# Minibinder design against a RibD C-terminal domain protein

Target, a RibD C-terminal domain protein from an uncultured bacterium: MKVLLIAAMTADGYIAKDKDHLATDWTNPEDKYLFTHFVKDLGGNMVMGLNTFVTIAKKFPTVFNKAIPGRRLLVYTYNPEDVVPYPNVEAVTEPPEKLVRRLAKEGLKNLTVCGGAQIYTMFMQAGVVDELYIDMQATVFGGGVTIFNGPIDATISLQEIKRLGDNNVLLQYKVEK

Starting binder, 63 residues: DEEVEISELLSLFDEETVEEAKESLSPEDFKSLVNLVREYKKDGGDQEERFQILFIITWVVKR

Predicted structure:
């Protein structure tokens, strides 16, 4: 099973802004590439933290009412009641290495790690991430939430770099084992 | 109006992706996607909104 981690971050390494951040410049023709072509490489099986999930579920209250073949959504929470209103969402508490092993036995071929920082950190610390995709935005925050919130001892090798429009870069790394 | 809504989605997506989203999302959630794209453009390409768009499209796109 291939485990992919995807994050969008500023050029100075932040995945979320503080309240003083100014909006980035709109208009990026390569958004079509990201949303049309690249998404097909990510797979439909995703794992995320509760806060990330709740933010999405508030905007899309019915998207998880219908099961979609080949899509599993796993949400890290110690309180399964957090996902009970969403019948196609699975609450998980397993350490990432146990989760990855279980999902592989169940026949999953891909899992995409969708954040936030605590979830990114857990999966990288467990040594289960195979590929790292960084959507680097042409902005700087000067502060905020970094992609990882704890120590990571990993070596990565650049596999591909793709310029997205005039100012953005999509980086693909392999995580060395 | 649906014609305007589809036109706004075509600024970020191709026709196939818009059809897959319409097929997979309830009418309420399809309208939420349209509103999210509107806010994304209005906010100048906000990183959090960009991630939410990426998530929803990844969820609904056929493979």
């Amino acid at each position: 099973m291939k485990v992919l981690l995807i994050a969008a971050m500023t050029a100075d390494g932040y995945i979320a802004k503080d309240k003083d951040h100014l909006a980035t410049d709109w208009t990026n023709p390569e958004d079509k590439y990201l949303f049309t072509h690249f998404v097909k490489d990510l797979g439909g099986n995703m794992v995320m933290g509760l806060n990330t999930f709740v933010t999405i579920a508030k905007k899309f209250p019915t998207v998880f009412n219908k099961a979609i073949p080949g899509r599993r959504l796993l949400v890290y929470t110690y309180n399964p009641e957090d996902v009970v209103p969403y019948p196609n969402v699975e609450a998980v508490t397993e350490p990432p290495e146990k989760l990855v092993r279980r999902l592989a036995k169940e026949g999953l071929k891909n899992l995409t790690v969708c954040g936030g920082a605590q979830i990114y950190t857990m999966f990288m610390q467990a040594g289960v991430v195979d590929e790292l995709y960084i959507d680097m935005q042409a902005t700087v925050f000067g502060g905020g939430v970094t992609i990882f919130n704890g120590p990571i001892d990993a070596t990565i090798s650049l596999q591909e770099i793709k310029r997205l429009g005039d100012n953005n870069v999509l980086l693909q790394y392999k995580v060395e084992k | 109006d649906e014609e305007v809504e589809i036109s706004e989605l075509l600024s970020l997506f191709d026709e196939e992706t818009v059809e897959e989203a319409k097929e997979s999302l309830s009418p309420e959630d399809f309208k939420s996607l349209v509103n999210l794209v509107r806010e994304y453009k209005k906010d100048g390409g906000d990183q959090e909104e960009r991630f939410q768009i990426l998530f929803i499209i990844t969820w609904v796109v056929k493979r």

The site on the target includes a helical face (Asp31, Phe35, Val39, Leu42), hydrophobic strand residues (Ala8, Met46, Met48, Leu73) and loops carrying Phe60 to Phe64, Ile68 and Arg71. The binder lays its fourth helix across this surface, with its third helix beside the Phe60 loop. Nothing is measured in the lab: all structures and outcomes are computed. Each design mutates the working design, meaning the best binder so far.

Design 1. The S24M/S32L/R63N variant is predicted to associate with the target about as readily as the starting binder, which remains the working design. At the binder's C-terminus, Asn63 removes a positive charge near target Arg71 but gives up a hydrogen bond to the target's Val39 backbone. Binder Leu32 still rests on target Phe60, without serine's bond to the target's Lys59 backbone. Binder position 24 has no consistent contact either way.

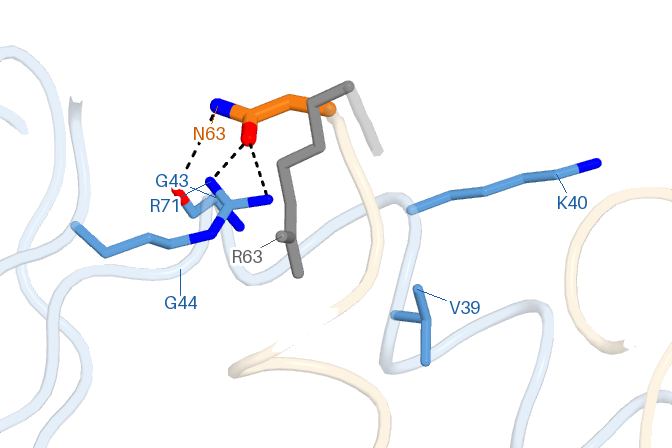
R63N near target Val39, Gly43 and Arg71, with the old side chain gray, the new one orange and target residues blue. Here and below, any dashes link polar atoms that lie close in one sampled model; the text goes by what most predictions agree on, which may be fewer bonds.

Design 2. Y40M/W59E/V60A, set against the working design, is a weaker binder in the prediction, with no reliable placement on the target. Binder Trp59 normally lies among target Met46, Phe64, Ile68 and Leu73, where a charged glutamate is a likely liability. The variant also loses binder Tyr40's hydrogen bond to target Asp31, while binder Val60 only grazes the target to begin with.

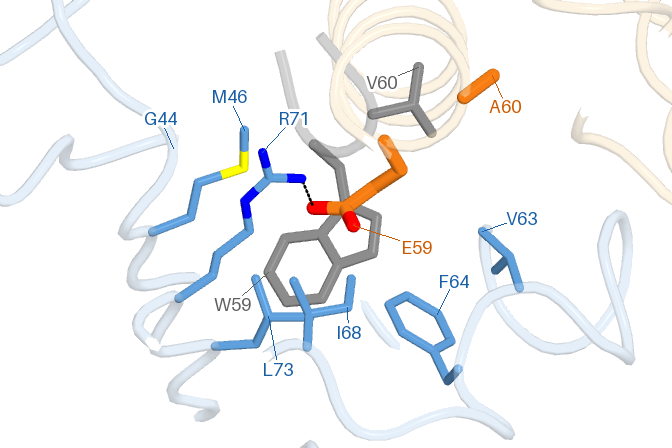
W59E and V60A with target Met46, Phe64, Ile68, Arg71 and Leu73.

Design 3. Following L25I/G44D/V61L, the complex shows impaired predicted binding and an uncertain arrangement. Binder Gly44, in the loop before helix 4, makes a backbone hydrogen bond with target Trp26, and aspartate may restrict that turn. The other two mutations are conservative, but both alter contact residues: binder Leu25 touches target Val63, and binder Val61 touches target Lys40.

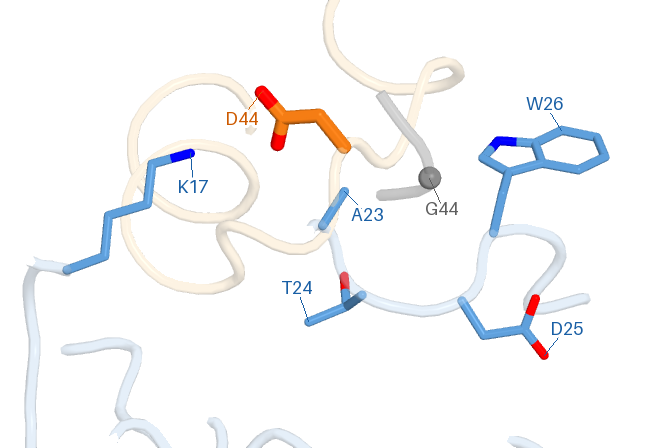
G44D overlaid on the working design's pose, near target Thr24, Asp25 and Trp26.

Design 4. With L12K/K41R/I56R, affinity will probably decrease, and no convincing complex emerges. Binder Leu12 and Ile56 cover target Phe35 and Phe60, respectively. Putting charges at both hydrophobic contacts plausibly costs more than exchanging binder Lys41 for arginine beside target Trp26.

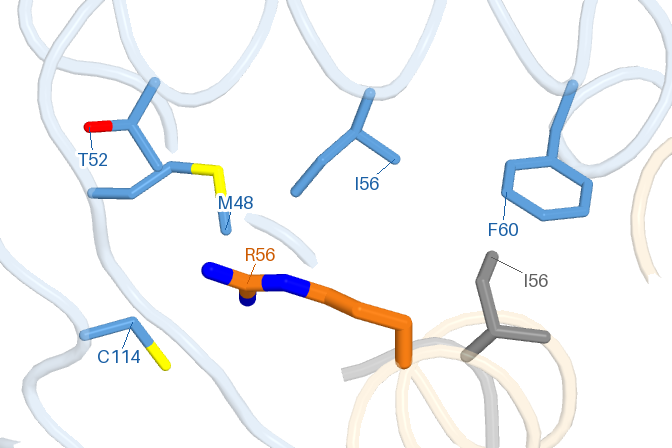
I56R overlaid on the working design's pose, near target Met48, Ile56 and Phe60.

Design 5. F13M/E28N/R63L is predicted to leave the binder holding the target about as tightly, and is not kept. Binder Met13 loses the packing that phenylalanine has against target Phe35, though binder Ile57 now reaches that ring. Binder Leu63 rests against target Gly43 and Arg71, and binder position 28 loses only a glancing contact. These changes may roughly cancel.

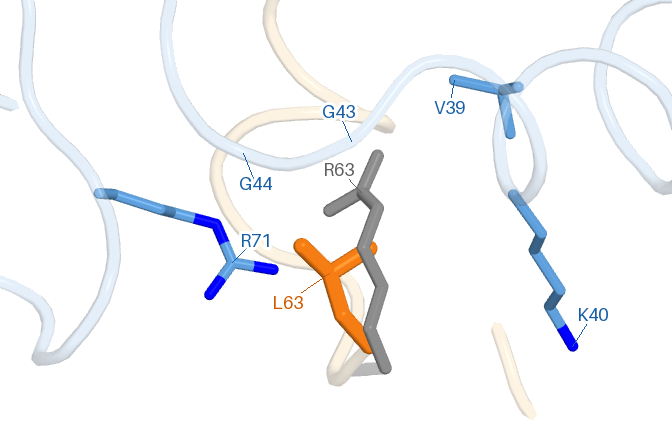
R63L beside target Val39, Gly43 and Arg71.

Design 6. The Y40F/L54V/I56V mutant looks like a wash in the prediction, so the working design stands. Binder Phe40 lacks the hydroxyl that bonds to target Asp31 and has no persistent contact. On binder helix 4, Val54 keeps target Phe35 but loses Val39, and Val56 still meets target Phe60. Smaller hydrophobic residues seem tolerable at both positions.

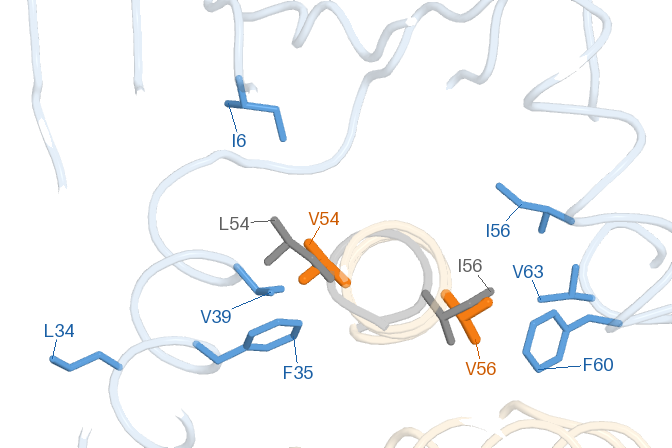
L54V and I56V with target Phe35, Val39 and Phe60.

Design 7. The Q47S/I56V/W59Q variant is predicted to associate less readily than the working design, and its position is unresolved. Since design 6 tolerates I56V, suspicion falls on the other two mutations. Glutamine cannot match binder Trp59's broad hydrophobic surface, and serine may be too short to make binder Gln47's hydrogen bonds to the backbone of target Ala8 and Ile15.

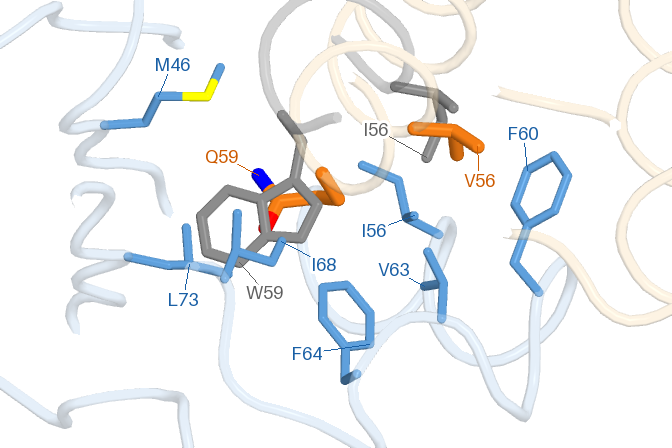
W59Q and I56V with target Met46, Phe60, Phe64, Ile68 and Leu73.

Design 8. S24Y/Q47F/L54N is computed to be a roughly equivalent binder and is not carried forward. Binder Phe47 trades glutamine's hydrogen bonds for wider packing against target Ala8, Met9, Ile15, Trp26 and Gln137, suggesting room for a ring. Binder Asn54 retains contact with target Phe35 despite being polar. Binder Tyr24 finds no lasting partner.

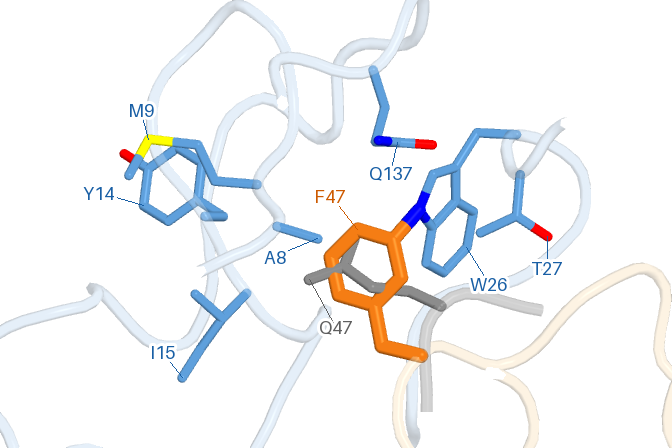
Q47F among target Ala8, Met9, Ile15, Trp26 and Gln137.

Design 9. After D29E/S32N/F51W, modelled binding is impaired and the pose is unreliable. On binder helix 3, Asp29 hydrogen-bonds to target Thr62 and the backbone of that loop, and Ser32 bonds to the target's Lys59 backbone. Longer side chains could upset this geometry. Tryptophan may also be too bulky where binder Phe51 meets target Cys114.

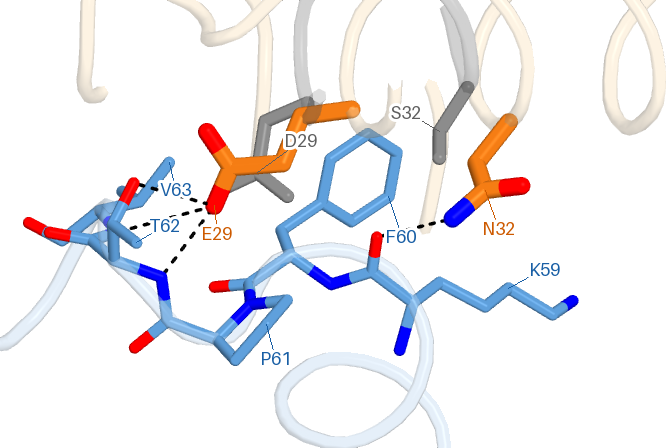
D29E and S32N along the target loop from Lys59 to Val63.

Design 10. With T17H/D29W/D43V, predicted affinity falls, and the binder has no well-defined placement. Binder Thr17 and Asp43 only brush the target, so replacing Asp29 is the likeliest cause. Tryptophan cannot reproduce a small carboxylate's hydrogen bonds to the target's Thr62 loop.

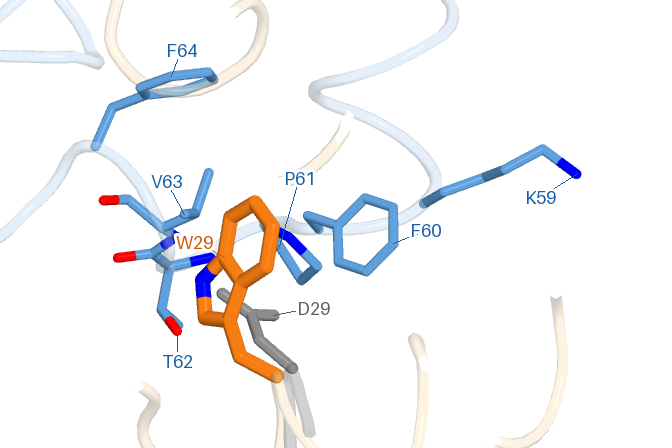
D29W overlaid on the working design's pose, beside target Phe60, Thr62 and Val63.

Design 11. S11T/D43S/R63Q is predicted to leave the binder gripping the target far more tightly, and all three mutations enter the working design. Binder Gln63 rests on target Ile68 and removes the like-charge pairing with target Arg71. Charge removal alone is a doubtful explanation, since designs 1 and 5 also remove it without a net gain. Binder Thr11 and Ser43 remain marginal contacts, while binder Phe51 gains target Met48 and Thr52. The contacts do not single out one cause.

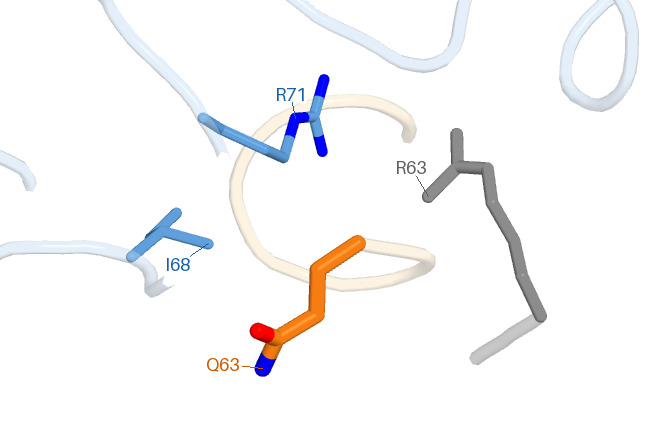
R63Q near target Ile68 and Arg71, with the previous binder overlaid on the new pose.

Design 12. The E48K/R50M/T58N mutant looks like a large step backward in the prediction. Binder Met50 gives up arginine's salt bridge to target Asp31 and hydrogen bond to Gln137, keeping target Leu34 and Phe35 and adding Ala8. Binder Asn58 keeps threonine's contacts and adds target Met46, while binder Lys48 just grazes target Thr55. Elsewhere, binder Phe51 loses target Met48 and binder Trp59 loses target Met46, so the hydrophobic core may be less well seated.

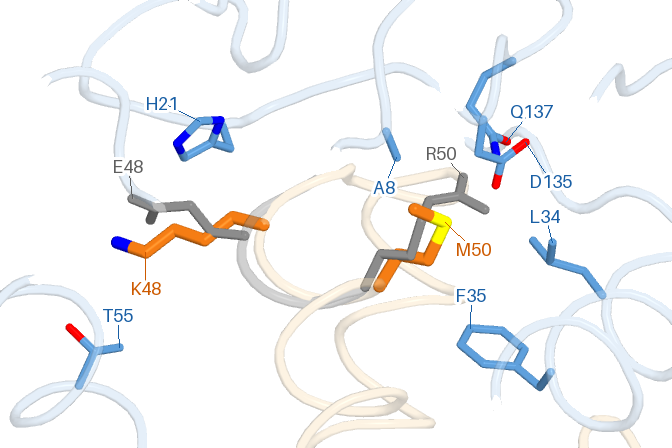
R50M and E48K with target Ala8, Leu34, Phe35, Thr55 and Gln137.

Design 13. The R50M/L54A/T58N variant is predicted to associate far more readily and becomes the working design. Binder Met50 lies against target Ala8, Leu34, Phe35 and Phe38, and binder Ala54 keeps both phenylalanines while losing target Leu42. Binder Asn58 now adds hydrogen bonds to target Arg71 and the backbone of Val39 and Gly43. Design 12 shares two of these mutations, so the difference lies in adding L54A, retaining Glu48, or both. The small alanine may let helix 4 settle where Asn58 can make those bonds.

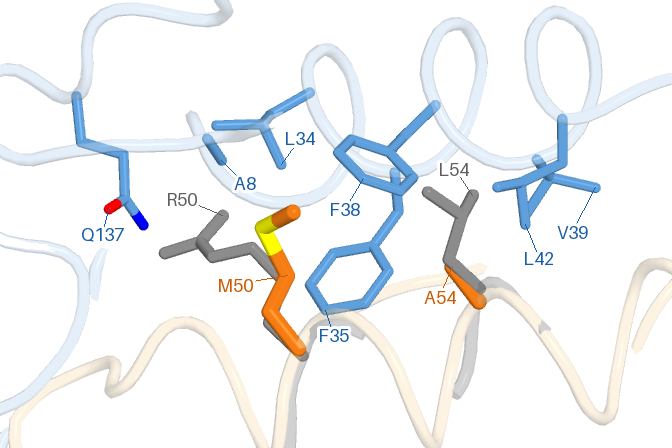
R50M and L54A against target Ala8, Leu34, Phe35 and Phe38.

Design 14. L10D/D29A/G45N, compared with this new working design, is a much weaker predicted binder with no dependable pose. Alanine removes binder Asp29's hydrogen bonds to target Thr62, echoing designs 9 and 10. Asparagine may also disturb the loop where binder Gly45's backbone bonds to target Gln137. Binder Leu10 has only a slight contact with target Lys32.

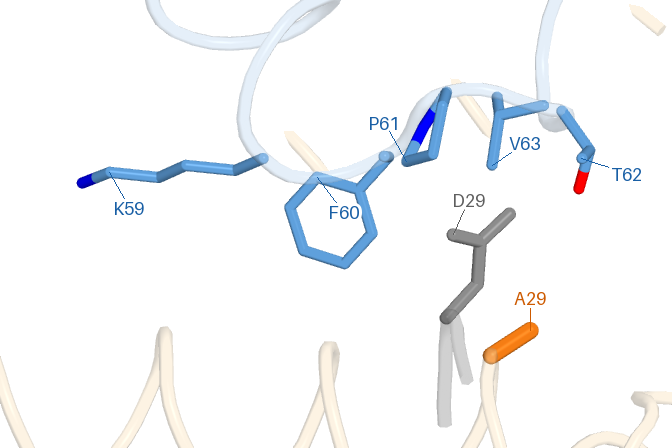
D29A overlaid on the working design's pose, beside target Phe60 and Thr62.

Design 15. Following Y40M/F51Y/W59E, predicted binding is severely impaired and no clear complex forms. As in design 2, glutamate replaces binder Trp59 in a largely hydrophobic pocket, and binder Tyr40's bond to target Asp31 goes. Binder Tyr51 also brings a hydroxyl to a position surrounded by target Phe38, Leu42, Met48 and Cys114, where it may lack a partner.

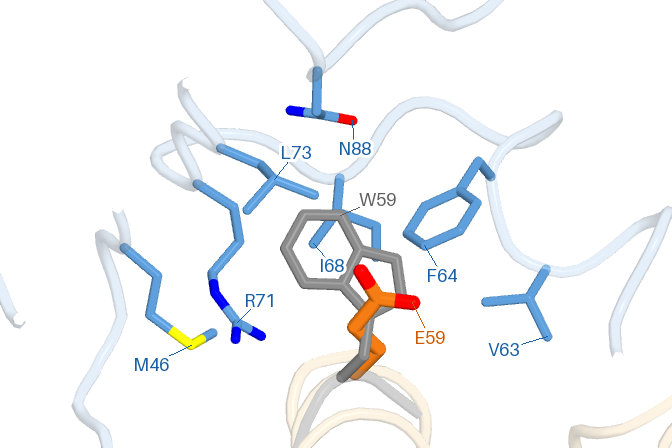
W59E overlaid on the working design's pose, among target Met46, Phe64, Ile68 and Leu73.

Design 16. With L10I/A54D/F55W, affinity will probably drop sharply, and the modelled placement is untrustworthy. Binder Asp54 would put a charge against target Phe35 and Phe38, unlike the neutral residues tolerated there. Binder Phe55 is already enclosed by target Met46, Met48, Ile56, Phe64 and Leu73, so tryptophan may not fit. L10I is a mild change at the edge.

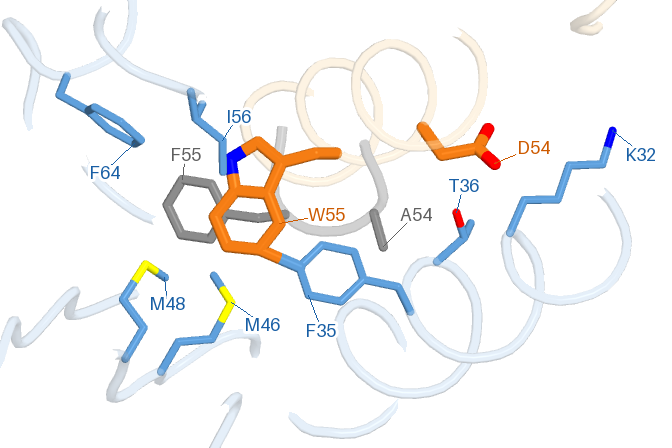
F55W and A54D with target Phe35, Met46, Met48, Ile56 and Phe64.

Design 17. L10Q/L33E/I53L is expected to leave the binder far less tightly bound, without a settled pose. Binder Leu33 helps cover target Phe60, a job poorly suited to glutamate. Leucine changes the shape of binder Ile53's contact with target Phe35 and could contribute, while binder position 10 is peripheral.

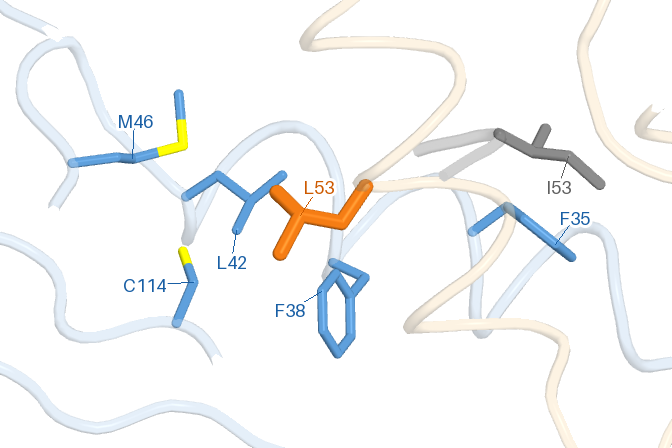
I53L overlaid on the working design's pose, near target Phe35, Phe38 and Leu42.

Design 18. The K41R/F55L/I56L mutant looks like a major setback in the prediction, with no credible bound arrangement, although every mutation is conservative. Leucine may underfill binder Phe55's pocket, and its branching differs from that of binder Ile56 against target Phe60 and Val63. Binder Lys41 only skims the target's Trp26 loop.

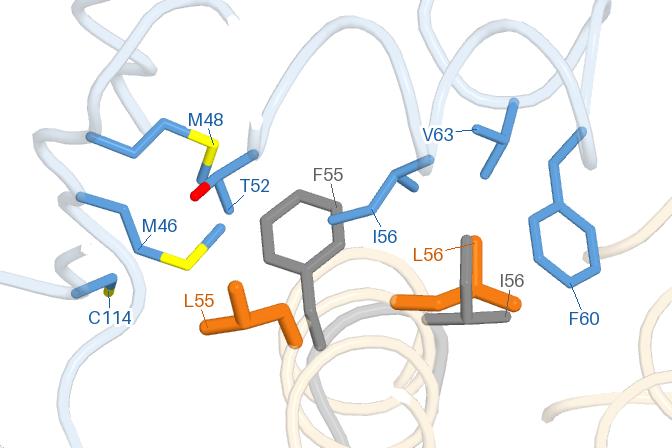
F55L and I56L with target Met46, Met48, Ile56, Phe60 and Val63.

Design 19. The L12V/E48D/I56K variant is predicted to associate far less readily, and its pose is indeterminate. Lysine at binder position 56 puts a charge beside target Phe60 and Val63, much as arginine does in design 4. Valine shortens binder Leu12's reach toward target Phe35. Binder Glu48 scarcely meets the target, so the contacts say little about E48D.

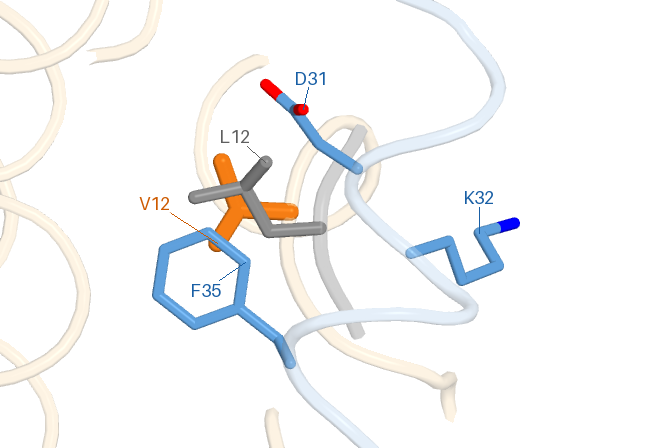
L12V overlaid on the working design's pose, near target Asp31, Lys32 and Phe35.

The best binder overall is design 13, which carries S11T/D43S/R50M/L54A/T58N/R63Q. It has a confidently modelled interface and is predicted to bind far better than the starting binder.

Final sequence: DEEVEISELLTLFDEETVEEAKESLSPEDFKSLVNLVREYKKSGGDQEEMFQIAFIINWVVKQ

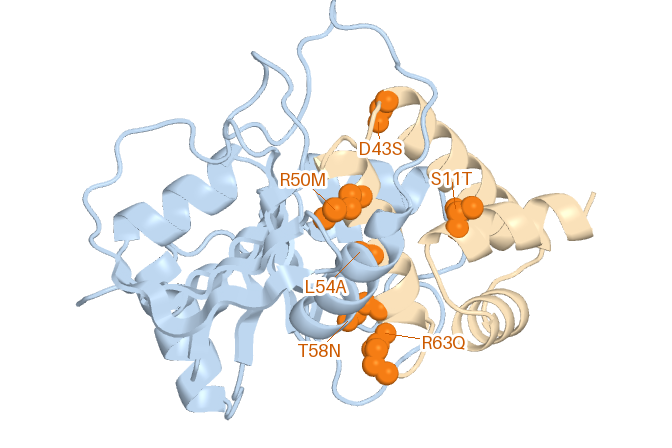
The final complex, with the target pale blue, the binder pale orange and side chains that differ from the start as orange spheres.

The predictions favor a binder whose fourth helix fills the target's hydrophobic surface, with the caveat that no mutation is tested alone. Binder Phe51, Phe55 and Trp59 carry this core, reaching target Met46, Met48, Phe64 and Leu73, and every design that replaces one of them fares worse. Binder Leu33, Leu36 and Ile56 supply aliphatic cover for target Phe60, while binder Leu12 and Ile53 do the same for target Phe35. The favored combination along helix 4 is hydrophobic Met50, small Ala54 and hydrogen-bonding Asn58, with Glu48 retained.

At the rim, the predictions favor the short carboxylate of binder Asp29 against the target's Thr62 loop, glycines at binder positions 44 and 45, and neutral Gln63 in company with Thr11 and Ser43. Binder position 24 appears permissive. They argue against charges at binder positions 33, 54, 56 and 59, and against resizing the core aromatic side chains.